# Side-chain changes in a nanobody against a Flammeovirga DUF7668 protein

The target is a DUF7668 domain-containing protein from Flammeovirga sp. SJP92, and the sequence used may cover just one domain of it.

Target sequence: MLMIKEVNTHNLKVVVLHIINTLSQLKFKELLDNLEYDEYYNWTPELLENVISNYGFPEESLGEYRISSISDYNEKIISDNIIDHEDGTYSLDFEVPLNGEMSDLTISIEIRKSDNSYKIVLGNIRVM

The site combines a helical stretch, the loops beside it and a strand near the C-terminus. The binder was a 122-residue nanobody, numbered here sequentially rather than by an antibody scheme.

Starting nanobody: QVQLVESGGGLVQAGGSLRLSCAASGLTFRILLMGWFRQAPGKEREFVAAIFRNGTAYYADSVKGRFTISRDNSKNTQYLQMNSLKPEDTAVYYCAAQTAVGGFTAEFFDYWGQGTQVTVSS

The two are predicted to dock like this:
Amino acid sequence: MLMIKEVNTHNLKVVVLHIINTLSQLKFKELLDNLEYDEYYNWTPELLENVISNYGFPEESLGEYRISSISDYNEKIISDNIIDHEDGTYSLDFEVPLNGEMSDLTISIEIRKSDNSYKIVLGNIRVM
Amino acid sequence: QVQLVESGGGLVQAGGSLRLSCAASGLTFRILLMGWFRQAPGKEREFVAAIFRNGTAYYADSVKGRFTISRDNSKNTQYLQMNSLKPEDTAVYYCAAQTAVGGFTAEFFDYWGQGTQVTVSS
């Protein structure tokens, strides 16, 4: 399970980079095996892949969208968008790069206290 | 906001066909997934079919091979072709849309039409 010891901008950047770069390698099952999600979600590797690859509209030439790998993520975006729910949980929404450009496709995660650390919980994927 | 308007419901004999339409308007660029649910009297609303922007489609087992979902993105409209209809298909059919993807159950669809009645007589 993906976990962090402390909720801070640096640790959240490491989490965001891990998620983006795992998805960029098409490792959908591996990501879902290493993240929790609430039981009302019906995430499967196929659904996760399809929400990303089918982001675009069909045109004369088929365009499949793919998350691009990145080496860094803007810490100010993380610090500006983290929400402390004041009950041991936080939430963060972050955009992902598609086909070499940052996009409006957005992944939602929660960060939940678990013993002496925090677990990363996958939420939804949406356009912001 | 997104608005969804269904059409095409009606009365049909068992074995017959109907085609439902759902036109989307408003902030349609936010829609990642469109779909259909149905609700028979006294039952919970159930998933029927869904389609991504590029045309990839999913179906409930009860309708596979009989129903086909399709999409015309230039008109922001989805269609449900229902063939080989059975009395068990009688329900109100709802158009739905997801802007926040996480599953195919009703709670993941954040926009809904008003519904269109489909009645299949034996």

All structures and binding changes described here were computed, not measured in the lab. Each trial altered the incumbent, the best design up to that point, and was compared with it. Residues belong to the nanobody unless marked as the target's.

## Trial 1: R30F and F52Y

With R30F in CDR1 and F52Y in CDR2, the nanobody was predicted to bind far worse. Arg30 had only grazed target Val127, whereas Phe52 had rested against target Leu47, Asn50, Val51 and Asn54. An added hydroxyl may fit poorly there, but the variant could not be placed reliably, and neither change was isolated.

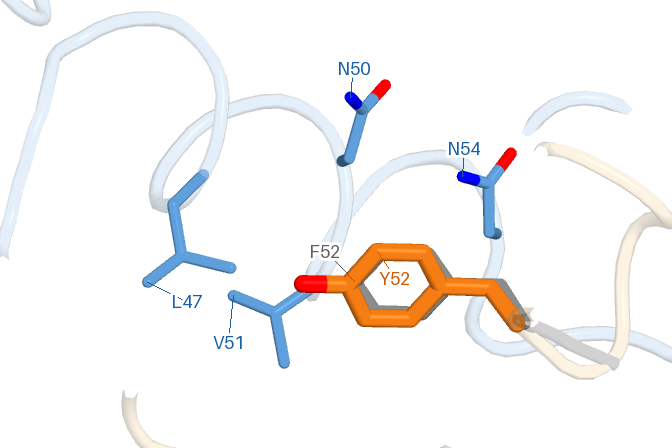
F52Y overlaid on the earlier pose beside target Leu47, Asn50, Val51 and Asn54, with the old side chain gray, the new one orange and target residues blue. Throughout, dashed lines are the polar contacts of just the one model drawn; the text counts only contacts that most of the models share.

## Trial 2: R53L and F108D

Together, R53L and F108D were predicted to diminish binding. In CDR2, Arg53 had hydrogen-bonded to the backbone of target Tyr55 and lain along target Gly56 and Phe57. In CDR3, Phe108 had met target Tyr40 and Tyr41. No dependable pose emerged, but losing either a hydrogen-bond donor or an aromatic ring could have been costly.

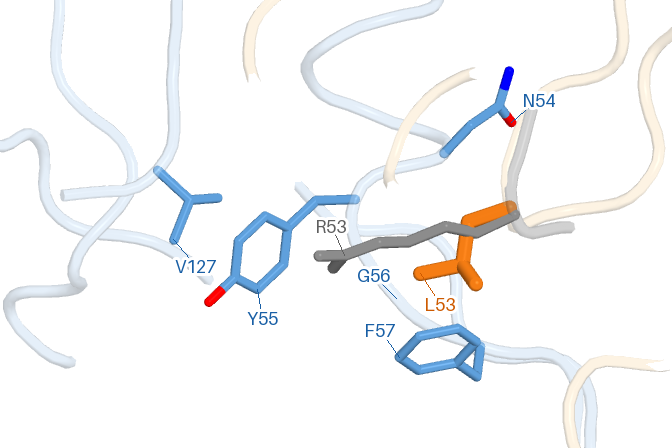
R53L overlaid on the earlier pose, near target Tyr55, Gly56 and Phe57.

## Trial 3: Y58F and T105P

The variant carrying Y58F and T105P was predicted to bind better and became the incumbent. Tyr58 in CDR2 had hydrogen-bonded to target Glu46 and Asn50. Phe58 gave up those bonds but lay against both target Glu46 and Leu47, while Thr56 took over bonding to target Asn50. In CDR3, Pro105 only brushed target Tyr40 and Asn42, as threonine had. Better nonpolar contact or a stiffer loop could account for the gain.

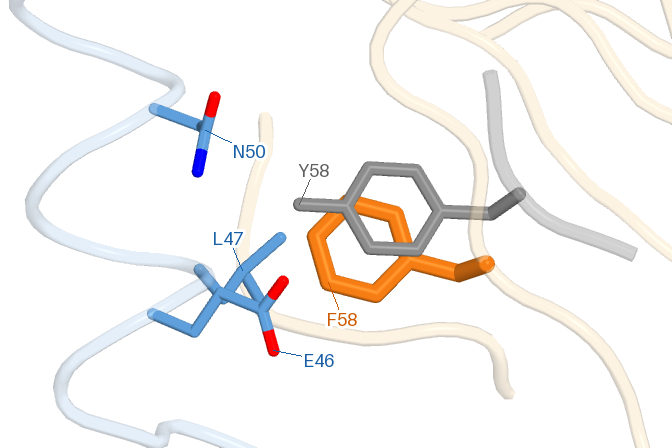
Y58F with target Glu46, Leu47 and Asn50.

## Trial 4: A100P

A100P alone was predicted to diminish binding. Ala100 in CDR3 had sat against target Asn124 and Arg126, but proline only skimmed target Arg126 and Val127. The pose shifted: Glu107 gained a hydrogen bond to target Tyr40, while Leu32 lost its hold on target Arg126 and Val127. Proline's constrained backbone probably suited this strand-facing segment poorly.

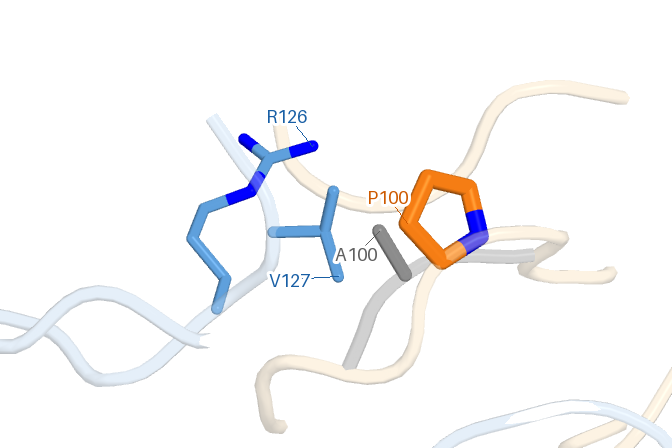
A100P near target Arg126 and Val127, with the old binder overlaid on the new pose.

## Trial 5: F29R

A single CDR1 change, F29R, was predicted to boost binding and was kept. In the incumbent, Phe29 had made only glancing contact with target Phe57. Arg29 lay against that ring and formed a salt bridge with target Glu60. A long, positively charged side chain seemed well matched to a loop offering both aromatic and acidic residues.

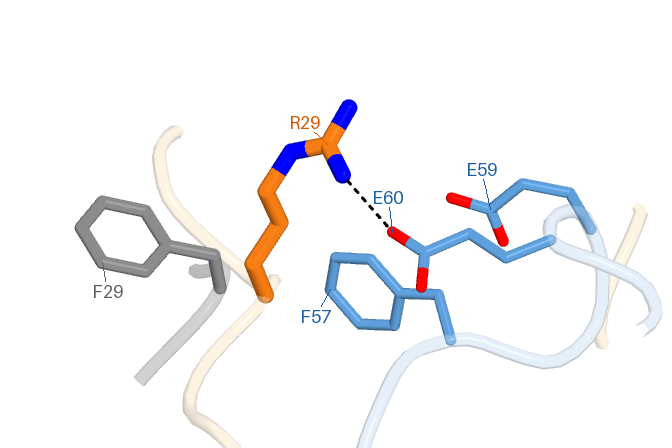
F29R with target Phe57, Glu59 and Glu60.

## Trial 6: F58Y and G102A

Combining F58Y with G102A gave a design predicted to bind worse. Tyr58 exchanged contact with target Glu46 and Leu47 for a hydrogen bond to target Asn50, which Thr56 no longer held. Ala102 in CDR3 kept glycine's backbone bond to target Asn42 and added contact with target Tyr41, Trp43 and Asn124. The result echoed trial 3 in favoring Phe58, although crowding by the new methyl group was also possible.

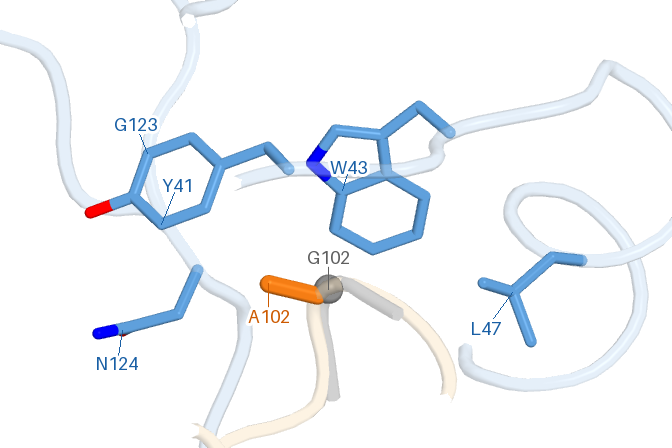
G102A among target Tyr41, Trp43, Leu47 and Asn124.

## Trial 7: R30Y and T99W

R30Y with T99W was predicted to diminish binding sharply. Arg30 had by now settled against target Val127 and bonded to the backbone of target Met128; tyrosine met target Phe57 instead. Thr99 in CDR3 had lightly touched the target strand, but tryptophan found no lasting contact, and Ala100 lost target Asn124. The pair apparently loosened the grip on the strand.

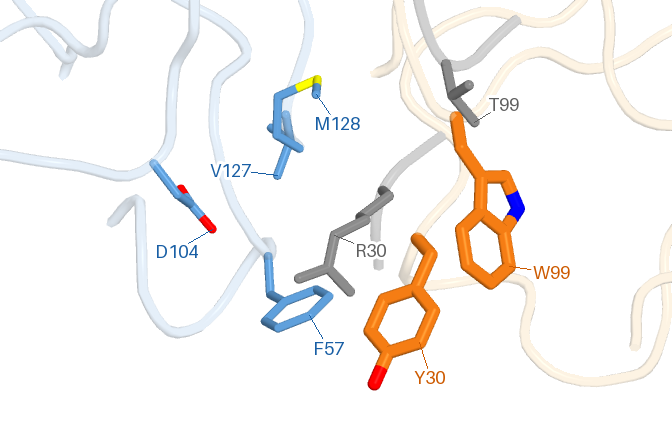
R30Y and T99W with target Phe57, Asp104, Val127 and Met128.

## Trial 8: F58A

With F58A as its only change, the nanobody was predicted to bind much worse. Alanine lost the ring's contact with target Glu46 and Leu47. Thr56 also left target Asn50 and bonded to target Asn54 instead. The ring therefore seemed both to cover the helix and to keep its CDR2 neighbors in place.

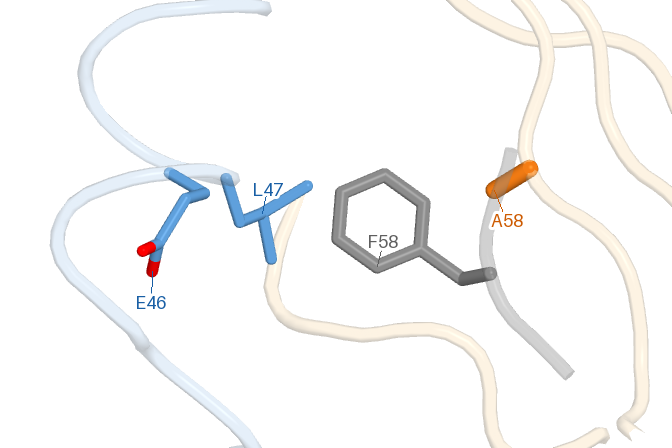
F58A beside target Glu46 and Leu47.

## Trial 9: T56I and A100S

The pair T56I and A100S was predicted to bind far worse. Ile56 still touched target Asn50 but, lacking a hydroxyl, could not hydrogen-bond to it. Ser100 kept alanine's contacts with target Asn124 and Arg126. The lost bond was the most visible cause, though a more polar residue at 100 may also have hurt.

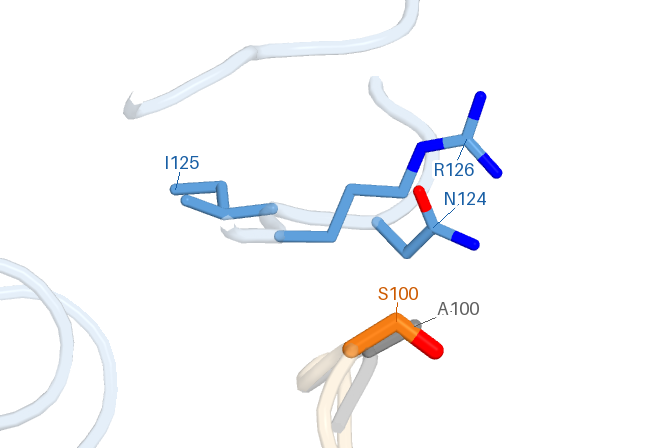
A100S with target Asn124, Ile125 and Arg126.

## Trial 10: R29P, G102D, G103L and F104S

Making R29P, G102D, G103L and F104S at once was predicted to diminish binding greatly, and left the pose uncertain. Proline could not supply Arg29's salt bridge to target Glu60. In CDR3, Gly102 and Phe104 had bonded through their backbones to target Asn42, with Gly103 lying loosely nearby. Replacing both glycines may have distorted this turn, but no single change could be blamed.

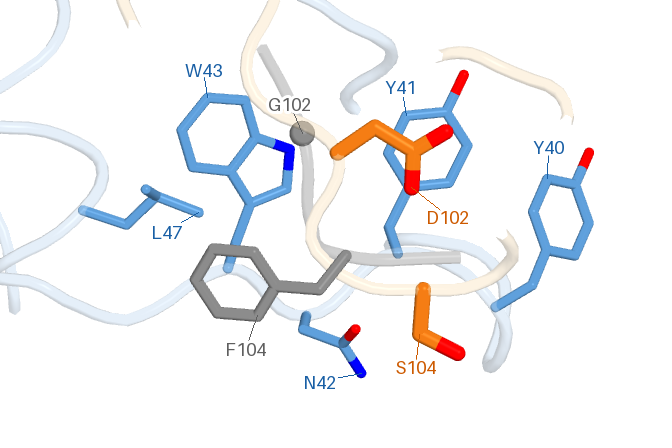
G102D and F104S overlaid on the earlier pose, near target Tyr41, Asn42, Trp43 and Leu47.

## Trial 11: L32R, F52S and V101M

A variant with L32R, F52S and V101M was predicted to bind far worse. Its placement was unreliable, so only the old contacts offered clues. Leu32 in CDR1 had leaned on target Arg126 and Val127, where arginine might meet charge repulsion. Phe52 and Val101 in CDR3 had both covered target Leu47 and Val51, a nonpolar patch that small, polar serine and longer methionine might fit poorly.

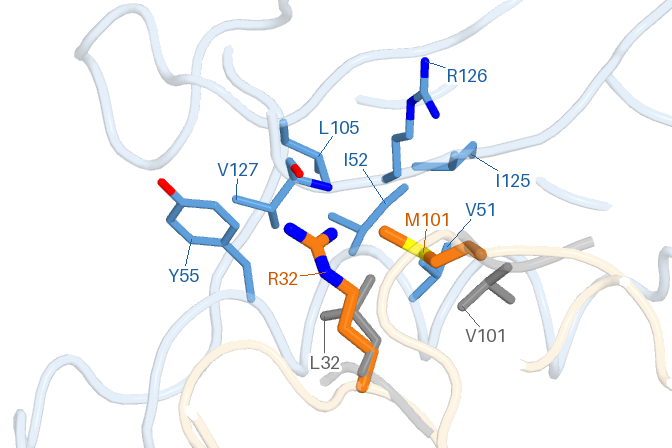
V101M and L32R overlaid on the earlier pose, near target Val51, Ile125, Arg126 and Val127.

## Trial 12: T28L, R29V and P105S

T28L, R29V and P105S together were predicted to boost binding, giving a new incumbent. Neither Leu28 nor Val29 in CDR1 kept steady contact, so the salt bridge to target Glu60 disappeared. Ser105 only grazed target Tyr40, where proline had rested. Phe104 did gain contact with target Asn42 and Leu47, perhaps through CDR3 relaxing, but the changed residues' own contacts did not explain the result.

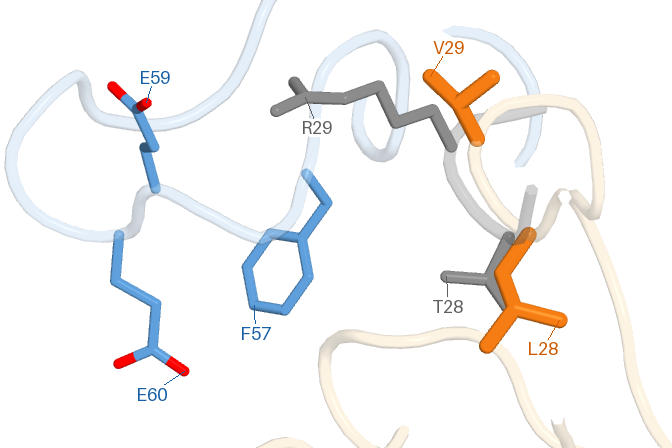
R29V and T28L near target Phe57, Glu59 and Glu60.

## Trial 13: F52T

On its own, F52T was predicted to diminish binding severely, and no trustworthy pose remained. Phe52 had spanned target Leu47, Asn50, Val51 and Asn54, and threonine was probably too small and polar to cover that helix face. This isolated change suggested that losing Phe52 had also mattered in trials 1 and 11.

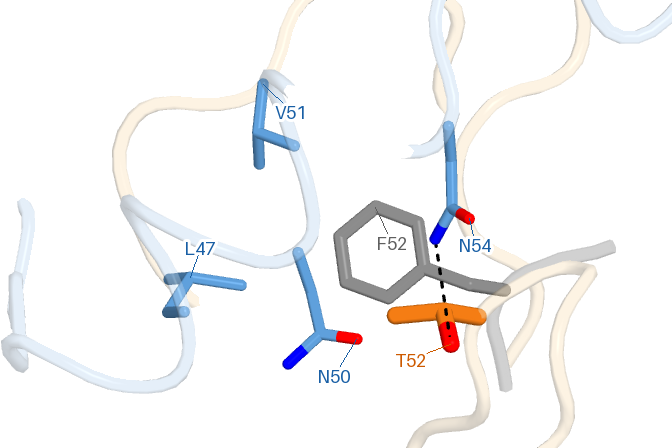
F52T overlaid on the earlier pose, beside target Leu47, Asn50, Val51 and Asn54.

## Trial 14: N54F and G102I

The nanobody bearing N54F and G102I was predicted to bind much worse. Its Asn54, in CDR2, had touched the target's Asn54 and bonded to it through the backbone, while Gly102 had paired with the backbone of target Asn42. A rigid ring or a branched side chain might have crowded these close approaches, but the pose was too uncertain to tell.

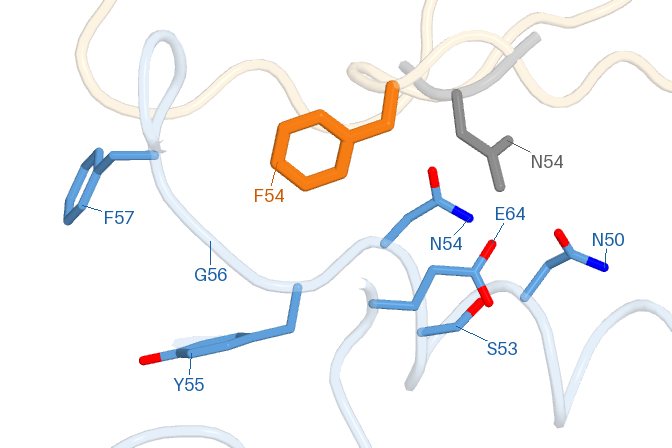
N54F overlaid on the earlier pose, near target Ser53, Asn54 and Glu64.

## Trial 15: V29R, L33A, N54L and S105P

With V29R, L33A, N54L and S105P, the design was predicted to bind better and replaced the incumbent. Arg29 now hydrogen-bonded to target Tyr55 and formed a salt bridge with target Asp104. Leu54 kept the backbone bond to target Asn54 and also reached target Glu64, while Arg53 gained bonds to target Asn54 and Gly63.

Position 33 in CDR1 had no steady contact before or after, Pro105 stayed marginal, and Phe104 lost its hold on target Asn42. The CDR1 and CDR2 gains plausibly outweighed the CDR3 losses.

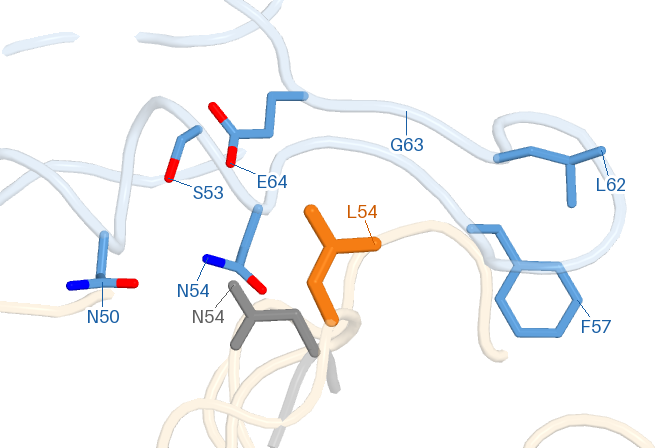
N54L with target Asn54, Leu62, Gly63 and Glu64.

## Trial 16: L54Y, T56Q and F58R

Three CDR2 changes, L54Y, T56Q and F58R, were predicted to diminish binding greatly. The old residues had formed a row along target Glu46, Leu47, Asn50, Asn54 and Glu64. The variant had no reliable pose, and its longer polar side chains may have disrupted that close fit.

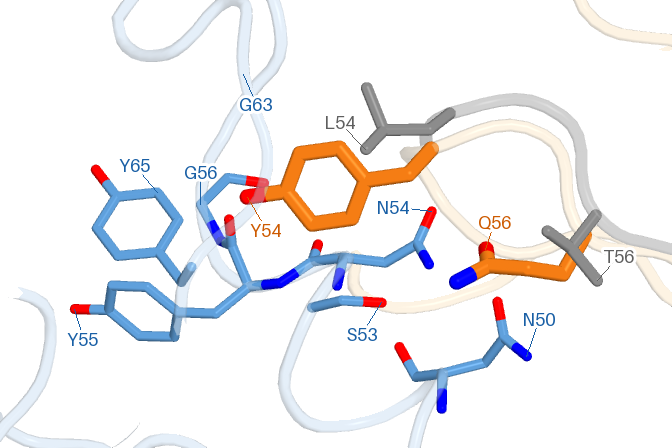
L54Y and T56Q overlaid on the earlier pose, near target Asn50, Ser53 and Asn54.

## Trial 17: R30Y and F58R

Pairing R30Y with F58R yielded a variant predicted to bind far worse, with no clear placement. Arg30 had bonded to the backbone of target Val127 and touched target Met128. Arg58 might in principle have paired with target Glu46, but would probably have covered target Leu47 less well than phenylalanine. Neither change had been tried alone.

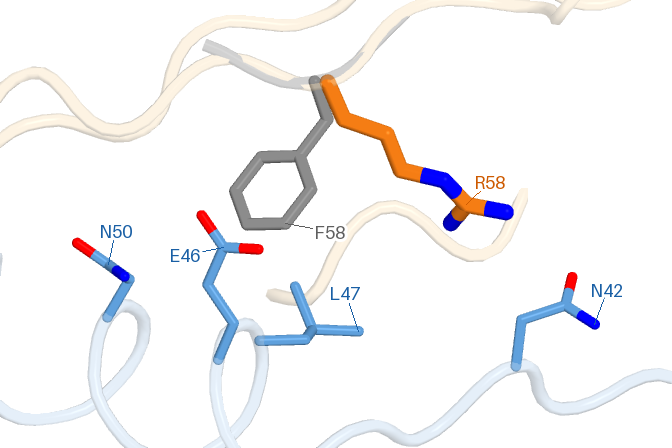
F58R overlaid on the earlier pose, beside target Glu46, Leu47 and Asn50.

## Trial 18: L28T and A100V

L28T and A100V were predicted to boost binding and were carried forward. Leu28 had only brushed target Phe57, and threonine made no steady contact. Val100 kept alanine's contacts with target Asn124 and Arg126; being nonpolar and strand-favoring, it may have suited this spot better than proline or serine.

CDR1 also rearranged. Ile31 formed a backbone bond with target Phe57, Arg30 met target Tyr55 and Leu32 reached target Val51, while Arg29 lost its salt bridge. Either change could have been responsible.

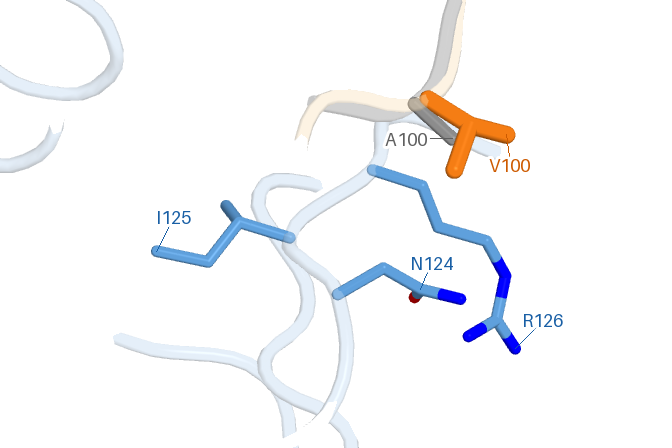
A100V with target Asn124, Ile125 and Arg126.

## The resulting design

The design from trial 18 was the best overall. It was predicted to bind far better than the start, with a confidently modelled interface, and its net changes were F29R, L33A, N54L, Y58F, A100V and T105P.

Final nanobody: QVQLVESGGGLVQAGGSLRLSCAASGLTRRILAMGWFRQAPGKEREFVAAIFRLGTAFYADSVKGRFTISRDNSKNTQYLQMNSLKPEDTAVYYCAAQTVVGGFPAEFFDYWGQGTQVTVSS

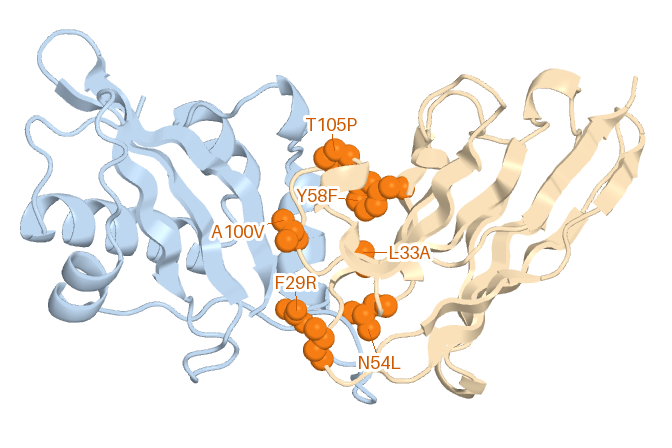
The final complex, with the target pale blue, the binder pale orange and side chains that differ from the start as orange spheres.

## What this target wants from a binder

The predictions favored nonpolar cover for the target helix around Leu47 and Val51. Phe52 and Phe58 had the clearest support, since shrinking either alone brought a large predicted loss. Val101 shared that surface, and Thr56 supplied a hydroxyl for target Asn50.

At the target strand, the favored design used backbone bonds from Thr99 and Val101, with compact nonpolar Val100 and Leu32 alongside. Gly102 was retained in the CDR3 turn, and Pro105 and Phe108 met target Tyr40.

Toward the acidic target loop and C-terminus, the models favored arginines. Arg53 bonded to the loop's backbone, and Arg30 finished in a salt bridge with target Glu59. Arg29 helped in isolation, but changed partners and was absent from one improved design. Leu54 reached target Leu62 and Glu64.

The predictions argued most directly against small residues at 52 or 58 and proline at 100. Aromatics at 30 or 54, arginine at 58 and replacements for Gly102 also fared poorly, but only in combinations, so those cautions are less certain.